The target was a DUF4440 domain-containing protein from Cecembia, possibly just one domain of it: MKTYTFIFVLLISLFACKAIERETNQLESVEKTVEELFGAMMEADEGSLTLLLSEDLSYGHSSGVIQSKNEFIDEILSGKPIKLTNIRVENQTIDISDNVAIVRHTFLSDGINAEGETVPIRIGNCLVWKKENDMWKLLVRQAFRL

The starting design was a 66-residue minibinder: SGPSITREEYKALIARAKAVVAEQKAAGKETPDVKKLEEMATYPDIEDVLLDFFAEKIEETIKKLQ

Structure prediction before any mutation:
């Protein structure tokens, strides 16, 4: 009786430990993918953008305009109207449910226009990632003013 | 918080920029400032955080052309 109870509690504890490790690995994976997206945007890396973005991407600006995957990639590759540099975030939260990750943060960047002038960027961001074939792909980005 | 110019005012400024470009081209003028103004007018739906910055640049360029 007492021996079976001890073994049962131990097995539950080991299962909980594995579940916590899995959640930690998922959070780190999402954090890394977010950083990879920012790197690809700053470098105008078409190959990386193609891999990180869902074919069904909905890239929303605070204006209310929605870009498709190809429209967003074309804008990043052009570097216009603003090239993004020094991307960093504040107050990032990550909520993962199954194959969906919701990332929220304040997005900060030093935008550079066609004349080389710098404009500070500070905007709210919501990113929705969907895991497909063991890869996180950006499905939705919505910006909003703070 | 947010920009000083409204999005409605910004879109009106874009329409003004397009009119100035058309006027300059009809006068046979294709200066660098005309080309710069024309390019800026192709971005009416920029992020709110950028509205004041681009409005200032558009107004400055219009002023140079008039």
């Amino acid at each position: 009786m007492k021996t079976y109870t001890f073994i049962f509690v131990l097995l539950i504890s080991l299962f909980a430990c594995k579940a916590i490790e899995r959640e930690t690995n998922q959070l780190e994976s999402v954090e890394k993918t977010v950083e990879e997206l920012f790197g690809a945007m700053m470098e105008a890396d078409e190959g990386s953008l193609t891999l990180l973005l869902s074919e069904d991407l909905s890239y929303g600006h605070s204006s209310g305009v929605i870009q498709s995957k190809n429209e967003f990639i074309d804008e990043i590759l052009s570097g216009k109207p603003i090239k993004l540099t020094n991307i960093r975030v504040e107050n990032q939260t990550i909520d993962i449910s199954d194959n969906v990750a919701i990332v929220r943060h304040t997005f900060l960047s030093d935008g550079i226009n066609a004349e080389g002038e710098t404009v500070p960027i500070r905007i709210g961001n919501c990113l929705v990632w969907k895991k497909e074939n063991d890869m996180w792909k950006l499905l939705v980005r919505q910006a909003f003013r703070l | 918080s947010g920009p000083s110019i409204t999005r409605e005012e910004y879109k009106a400024l874009i329409a003004r920029a397009k009119a100035v470009v058309a006027e300059q081209k009809a006068a046979g003028k294709e200066t660098p400032d005309v080309k710069k103004l024309e390019e800026m007018a192709t971005y009416p739906d920029i992020e709110d955080v950028l509205l004041d910055f681009f409005a200032e640049k558009i107004e400055e360029t219009i002023k140079k052309l008039q």

The site combined target strand residues, including H61, V119, I121, I123 and R141, with loop residues such as S62, S63, P81 and I82. The binder met it mainly with its third helix and the preceding loop. Every substitution below was in the binder. All structures and changes in binding were predicted, and none was measured.

## Mutant 1: S1Q, Y43L, F53Q

S1 grazed target L146, loop residue Y43 lay against target K80 and P81, and F53 in helix 3 rested on target N113 and V119. Together, the substitutions were predicted to impair binding severely, and no reliable pose emerged. Losing two aromatic rings may have cost too much packing.

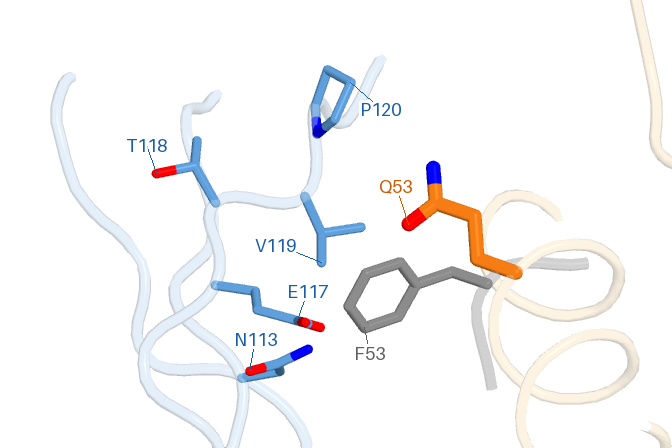
F53Q near target N113 and V119, with the old side chain gray, the new one orange and target residues blue. Dashes in these pictures mark polar contacts in a single prediction; the text follows the consensus of the predictions, so the two can differ.

## Mutant 2: E47Q, F53L, F54Y

Loop residue E47 hydrogen-bonded to target H61 and S62 and formed a salt bridge with R141. F53 covered target V119, and F54 covered P81 and I82. This mutant plausibly bound far worse in the model, which found no convincing placement. Glutamine cannot form the salt bridge, though either ring substitution could also have contributed.

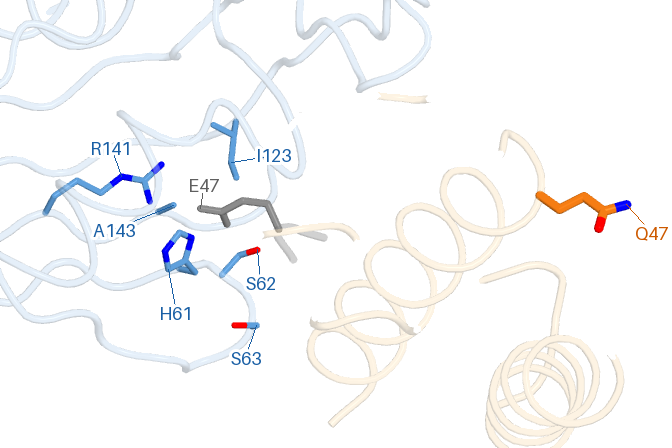
E47Q overlaid on the earlier pose, near target H61, S62 and R141.

## Mutant 3: P3S, M40L, D45N

P3 brushed target R145, and M40 in helix 2 had no steady contact. Loop residue D45 touched target V65 and hydrogen-bonded through its backbone to S63. According to the model, these substitutions likely diminished binding greatly. The pose was uncertain, and the old contacts offered no clear explanation.

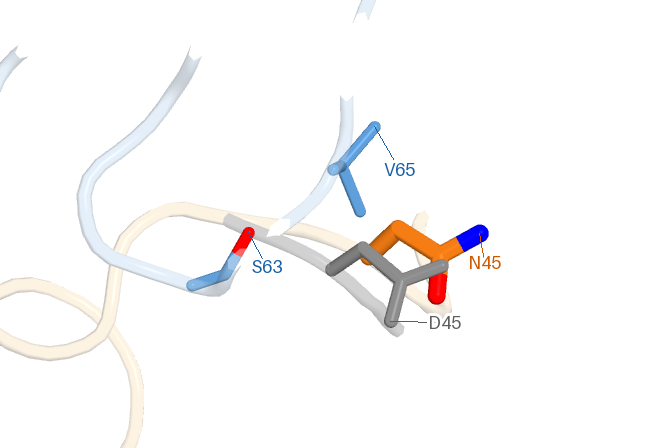
D45N beside target S63 and V65.

## Mutant 4: E47D

This shortened the acid that reached target H61, S62, I123 and R141. The mutant was predicted to engage the target about as well as the starting design, which stayed the best design so far. D47 kept its bonds to H61 and the S62 backbone but lost its other contacts, including the R141 salt bridge. That bridge was apparently dispensable here.

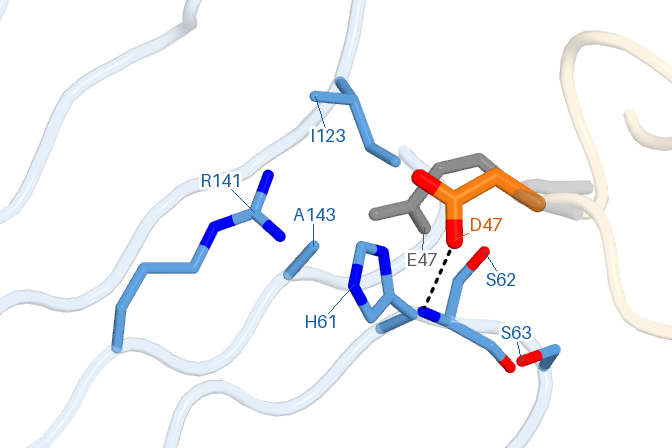
E47D among target H61, S62, I123 and R141.

## Mutant 5: Y43R, E47A, D48Y

Y43 lay on target K80 and P81, and E47 bonded to H61 and S62. D48, opening helix 3, touched target R145 and made a backbone hydrogen bond to S62. Predicted affinity fell, with no dependable pose. Removing two acids and adding an arginine probably suited this basic part of the target poorly.

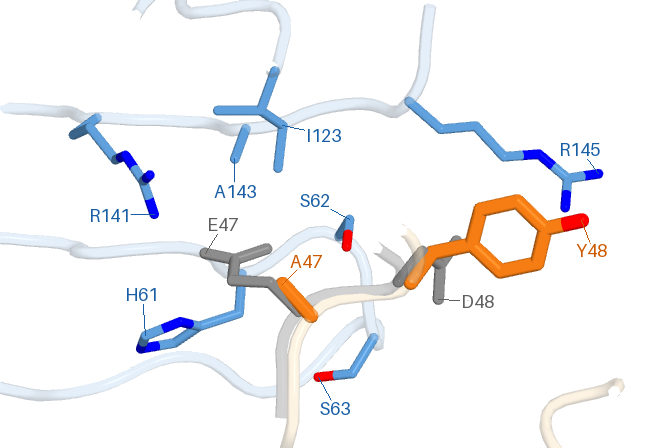
E47A and D48Y overlaid on the earlier pose, near target H61, R141 and R145.

## Mutant 6: R7K, D48G, L50W

R7 in helix 1 touched target S63, D48 met S62 and R145, and L50 in helix 3 sat among I82, V119 and I121. Carrying these substitutions, the binder was expected to attach much less firmly, and its placement was unresolved. Tryptophan may have crowded the hydrophobic patch, while glycine may have loosened the helix.

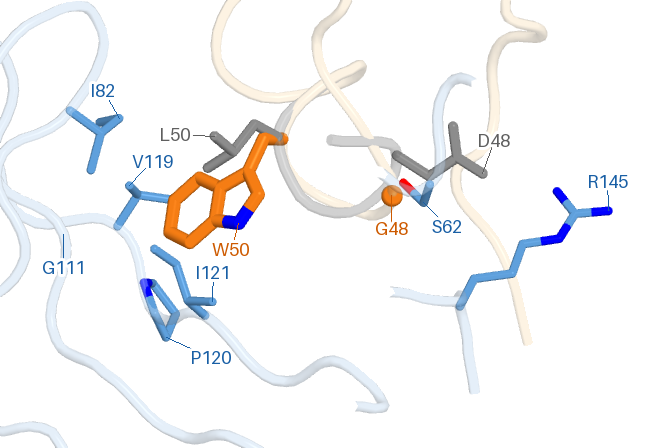
L50W and D48G overlaid on the earlier pose, near target S62, I82, I121 and R145.

## Mutant 7: D45G

This removed the side chain that rested on target V65, at a residue whose backbone bonded to S63. Introduced into the starting design, it badly impaired predicted binding and left no trustworthy pose. Glycine can still make that backbone bond, so the cause may have been extra flexibility in this version of the loop.

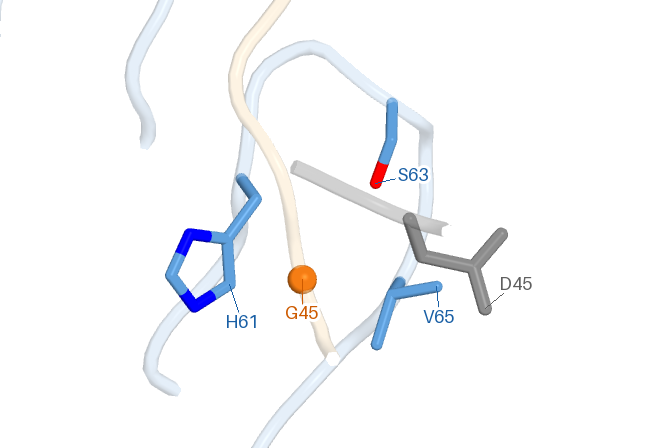
D45G overlaid on the earlier pose, near target H61, S63 and V65.

## Mutant 8: S1K, D45A, F53H

S1 skimmed target L146, D45 met S63 and V65, and F53 lay over N113 and V119. With all three replaced, modelled binding was much worse and the binder found no clear position. The loss could not be assigned to any one substitution.

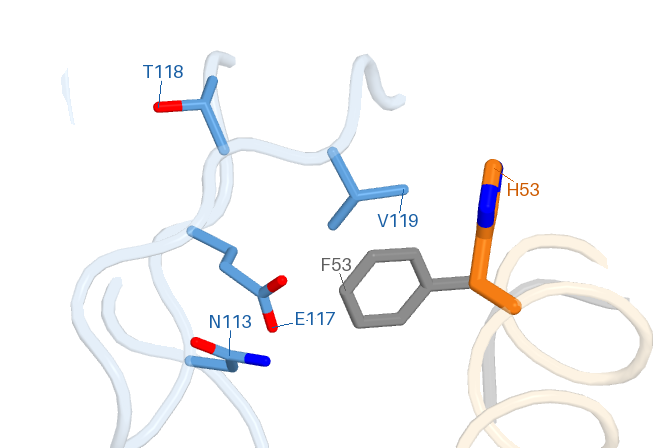
F53H overlaid on the earlier pose, near target N113 and V119.

## Mutant 9: S1V, Y43F, E47N

S1 was marginal at target L146, Y43 leaned on K80 and P81, and E47 bonded to H61, S62 and R141. The model suggested sharply diminished binding, without a credible pose. Since aspartate had been tolerated at 47, losing the charge was a reasonable but unproven cause.

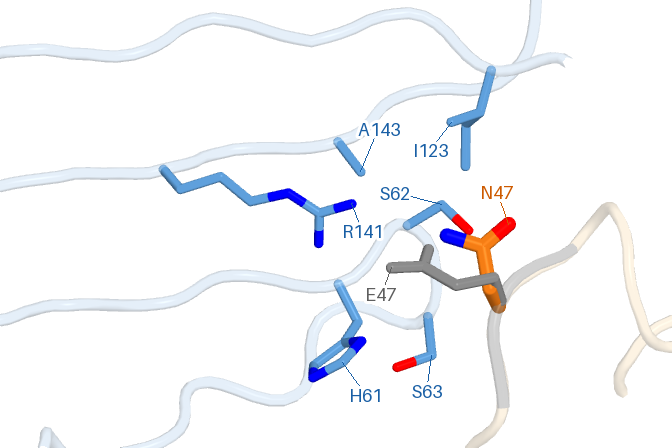
E47N overlaid on the earlier pose, near target H61, S62 and R141.

## Mutant 10: E47D, V49A, F53H

E47 sat between target H61 and R141, V49 in helix 3 touched I121, and F53 covered N113 and V119. This mutant was predicted to engage the target better and became the best design so far, with all three substitutions carried forward.

D47 now kept all the glutamate's contacts, A49 touched both I121 and I123, and H53 hydrogen-bonded to N113 while still covering V119. Binder D48 gained a bond to target S62 and K57 a salt bridge to E115, though L50 lost V119. The smaller alanine perhaps let the helix settle closer, but neither V49A nor F53H was tested alone.

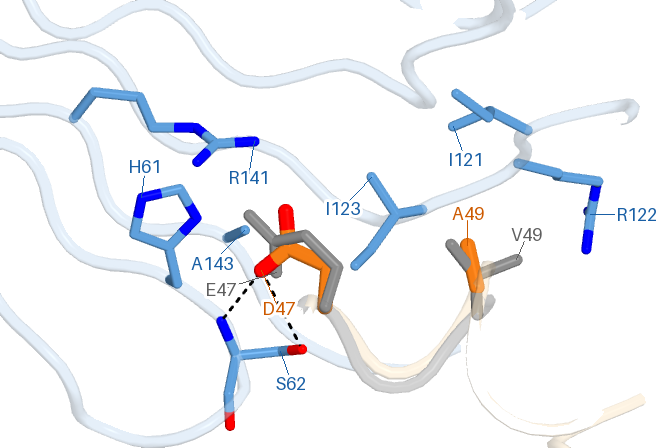
E47D and V49A near target H61, I121, I123 and R141.

## Mutant 11: E39Q, D47R, L50V

E39 in helix 2 paired with target K80, D47 paired with R141, and L50 rested on I82 and I121. Computed affinity dropped steeply, and no pose was convincing. Both salt bridges lost their acid, and an arginine near R141 would probably be repelled.

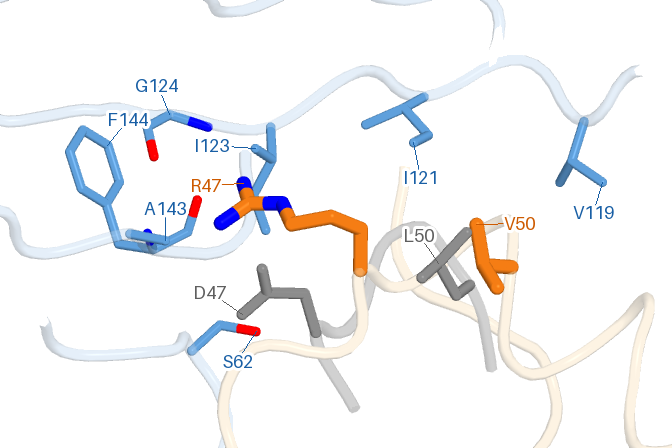
D47R and L50V overlaid on the earlier pose, near target S62, I121 and I123.

## Mutant 12: L50M

L50 spanned target I82 and I121. With methionine there, the binder was expected to hold on far less firmly, and the model could not place it reliably. Both residues are hydrophobic, so this single substitution suggested that leucine's particular shape mattered.

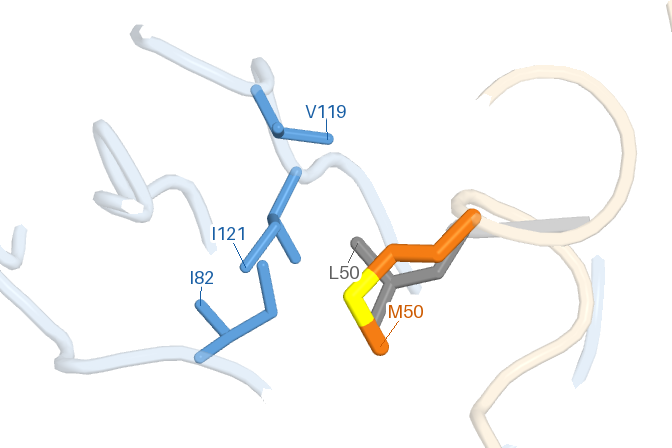
L50M near target I82, V119 and I121.

## Mutant 13: G2S, P44E, A55G

G2 grazed target R145 and L146, while P44 in the loop and A55 in helix 3 had no steady contacts. The substitutions improved predicted binding, and all three were kept in the new best design so far.

S2 hydrogen-bonded to the target L146 backbone, while E44 and G55 made no steady contacts. Binder P3 left target R145, Y43 left K80, and D47 lost one bond to S62. These contacts hardly explained the gain, which might have come from altered backbone preferences.

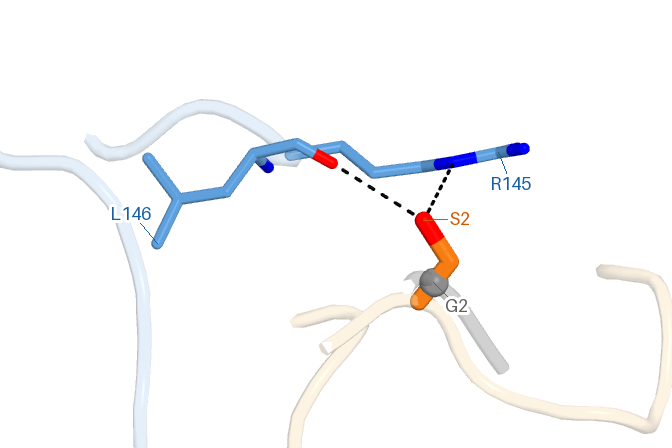
G2S beside target R145 and L146.

## Mutant 14: D45G

D45 still touched target V65 and bonded through its backbone to S63. In this background the mutant plausibly bound better, by the model's estimate, and it became the best design so far.

G45 kept the S63 bond but gave up V65, and binder S2 lost its bond to L146. The same substitution had been very damaging in mutant 7, so its effect depended on the intervening changes. Perhaps, with E44 replacing proline next door, glycine let the loop adopt a better conformation.

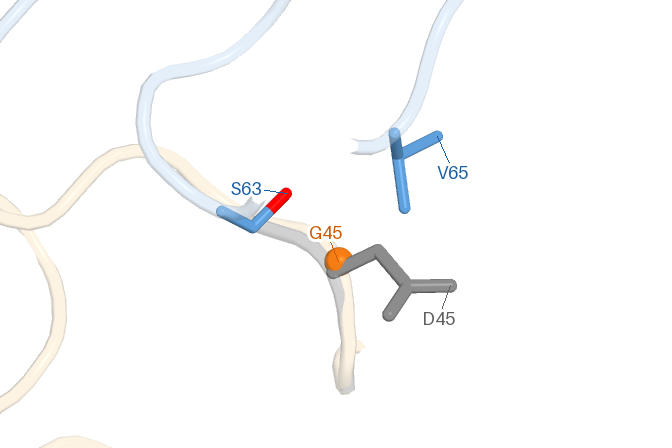
D45G beside target S63 and V65.

## Mutant 15: G45A, I46M, L50I

G45 bonded to target S63, its loop neighbor I46 touched P81, and L50 lay on I82 and I121. The model indicated that binding likely diminished greatly. Yet A45 added V65, M46 kept P81 and I50 added V119, while binder A49 lost I121. The contacts did not account for so large a drop, though β-branched isoleucine may have fitted the helix poorly.

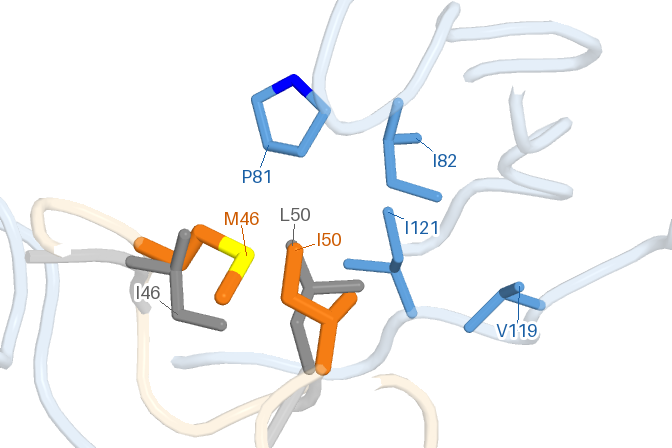
L50I and I46M near target P81, I82, V119 and I121.

## Mutant 16: E39D, Y43R, F54H

E39 paired with target K80, Y43 rested on P81, and F54 in helix 3 covered P81 and I82. Predicted engagement was far worse than for the best design so far, with no settled pose. More polar side chains probably made poor partners for the nonpolar proline and isoleucine.

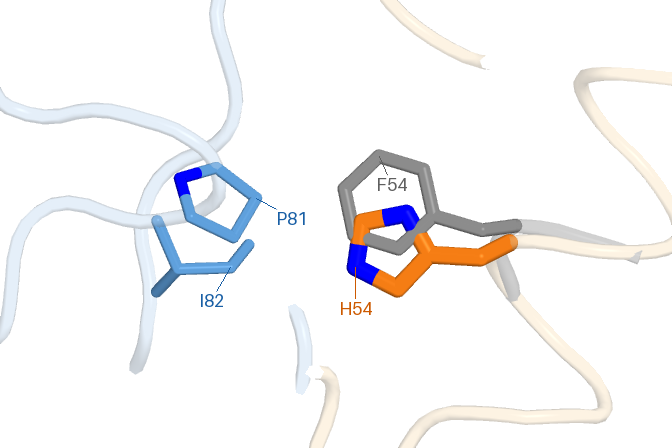
F54H overlaid on the earlier pose, near target P81 and I82.

## Mutant 17: R7S, G45Y, D48G

R7 and G45 both met target S63, while D48 bonded to S62 and formed a salt bridge with R145. Affinity was predicted to fall a long way. The pose shifted, with S7 bonding to the S63 backbone, Y45 lying on V65 and Q67, and binder A49 leaving I121. G48 kept only its backbone bond to S62. Losing the acid and the S63 bond at 45 probably outweighed the new contacts.

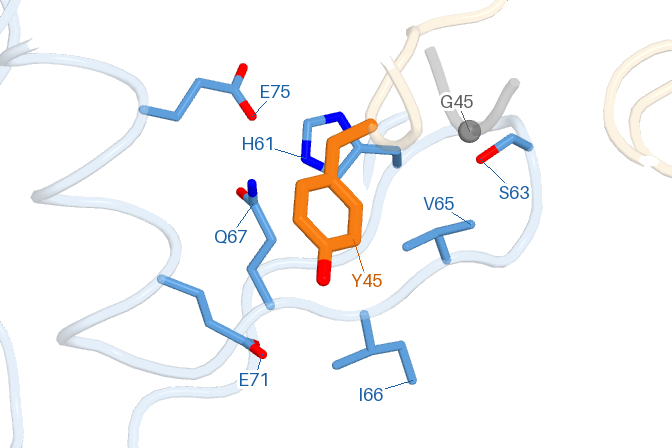
G45Y near target S63, V65 and Q67.

## Mutant 18: L50S, F54I, K57E

All three sat in helix 3: L50 on target I82 and I121, F54 on P81 and I82, and K57 paired with E115 and E117. The modelled attachment was much weaker. S50 and I54 hardly reached the target, E57 sat near the like-charged E115, and binder H53 lost its bond to N113. Poorer packing and repulsion likely added up.

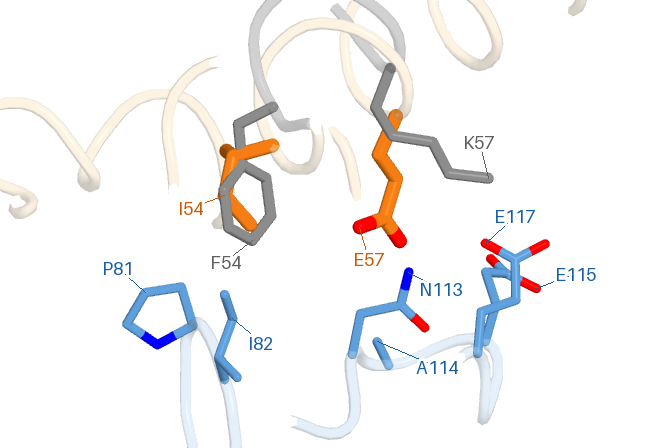
K57E and F54I near target P81, I82, E115 and E117.

## Mutant 19: E39Y, G45S, L50R

E39 paired with target K80, G45 bonded to S63, and L50 nestled against I82 and I121. These substitutions heavily impaired predicted binding, and no reliable pose remained. Placing a charge against two isoleucines was a likely cause, alongside removing the K80 partner.

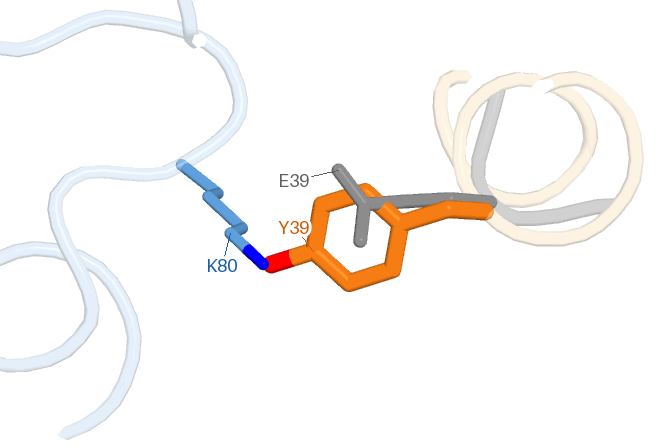
E39Y overlaid on the earlier pose, beside target K80.

## What the target wants

The best design overall was mutant 14, carrying G2S, P44E, D45G, E47D, V49A, F53H and A55G. It had a confidently modelled interface and was predicted to bind far better than the start: SSPSITREEYKALIARAKAVVAEQKAAGKETPDVKKLEEMATYEGIDDALLDHFGEKIEETIKKLQ

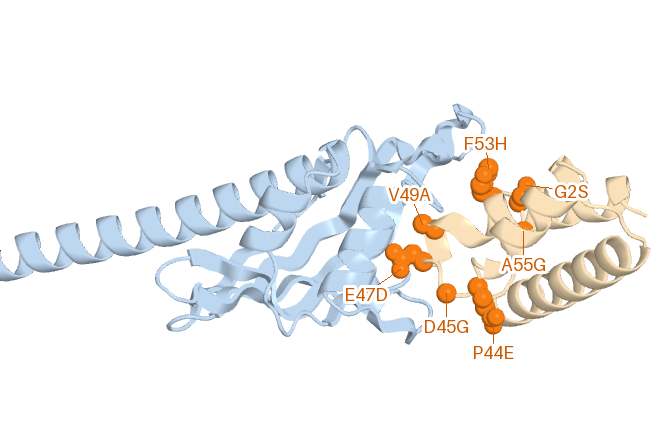
The final complex, with the target pale blue, the binder pale orange and side chains that differ from the start as orange spheres.

The predictions favored acids at binder 47 and 48, facing target H61, S62, R141 and R145. They also favored E39 opposite target K80 and K57 opposite E115 and E117. Between these charged edges, they favored L50 on target I82 and I121, with Y43, I46 and F54 around P81. A small A49 and a hydrogen-bonding H53 helped as a set with D47, and glycine at 45 helped only in the later background.

Every mutant that removed the acid at 47 or 48, or replaced Y43, L50 or F54, was predicted to bind worse, so those changes are best avoided. Most were tested only in combination, leaving L50M as the clearest warning that even a conservative substitution can be costly here.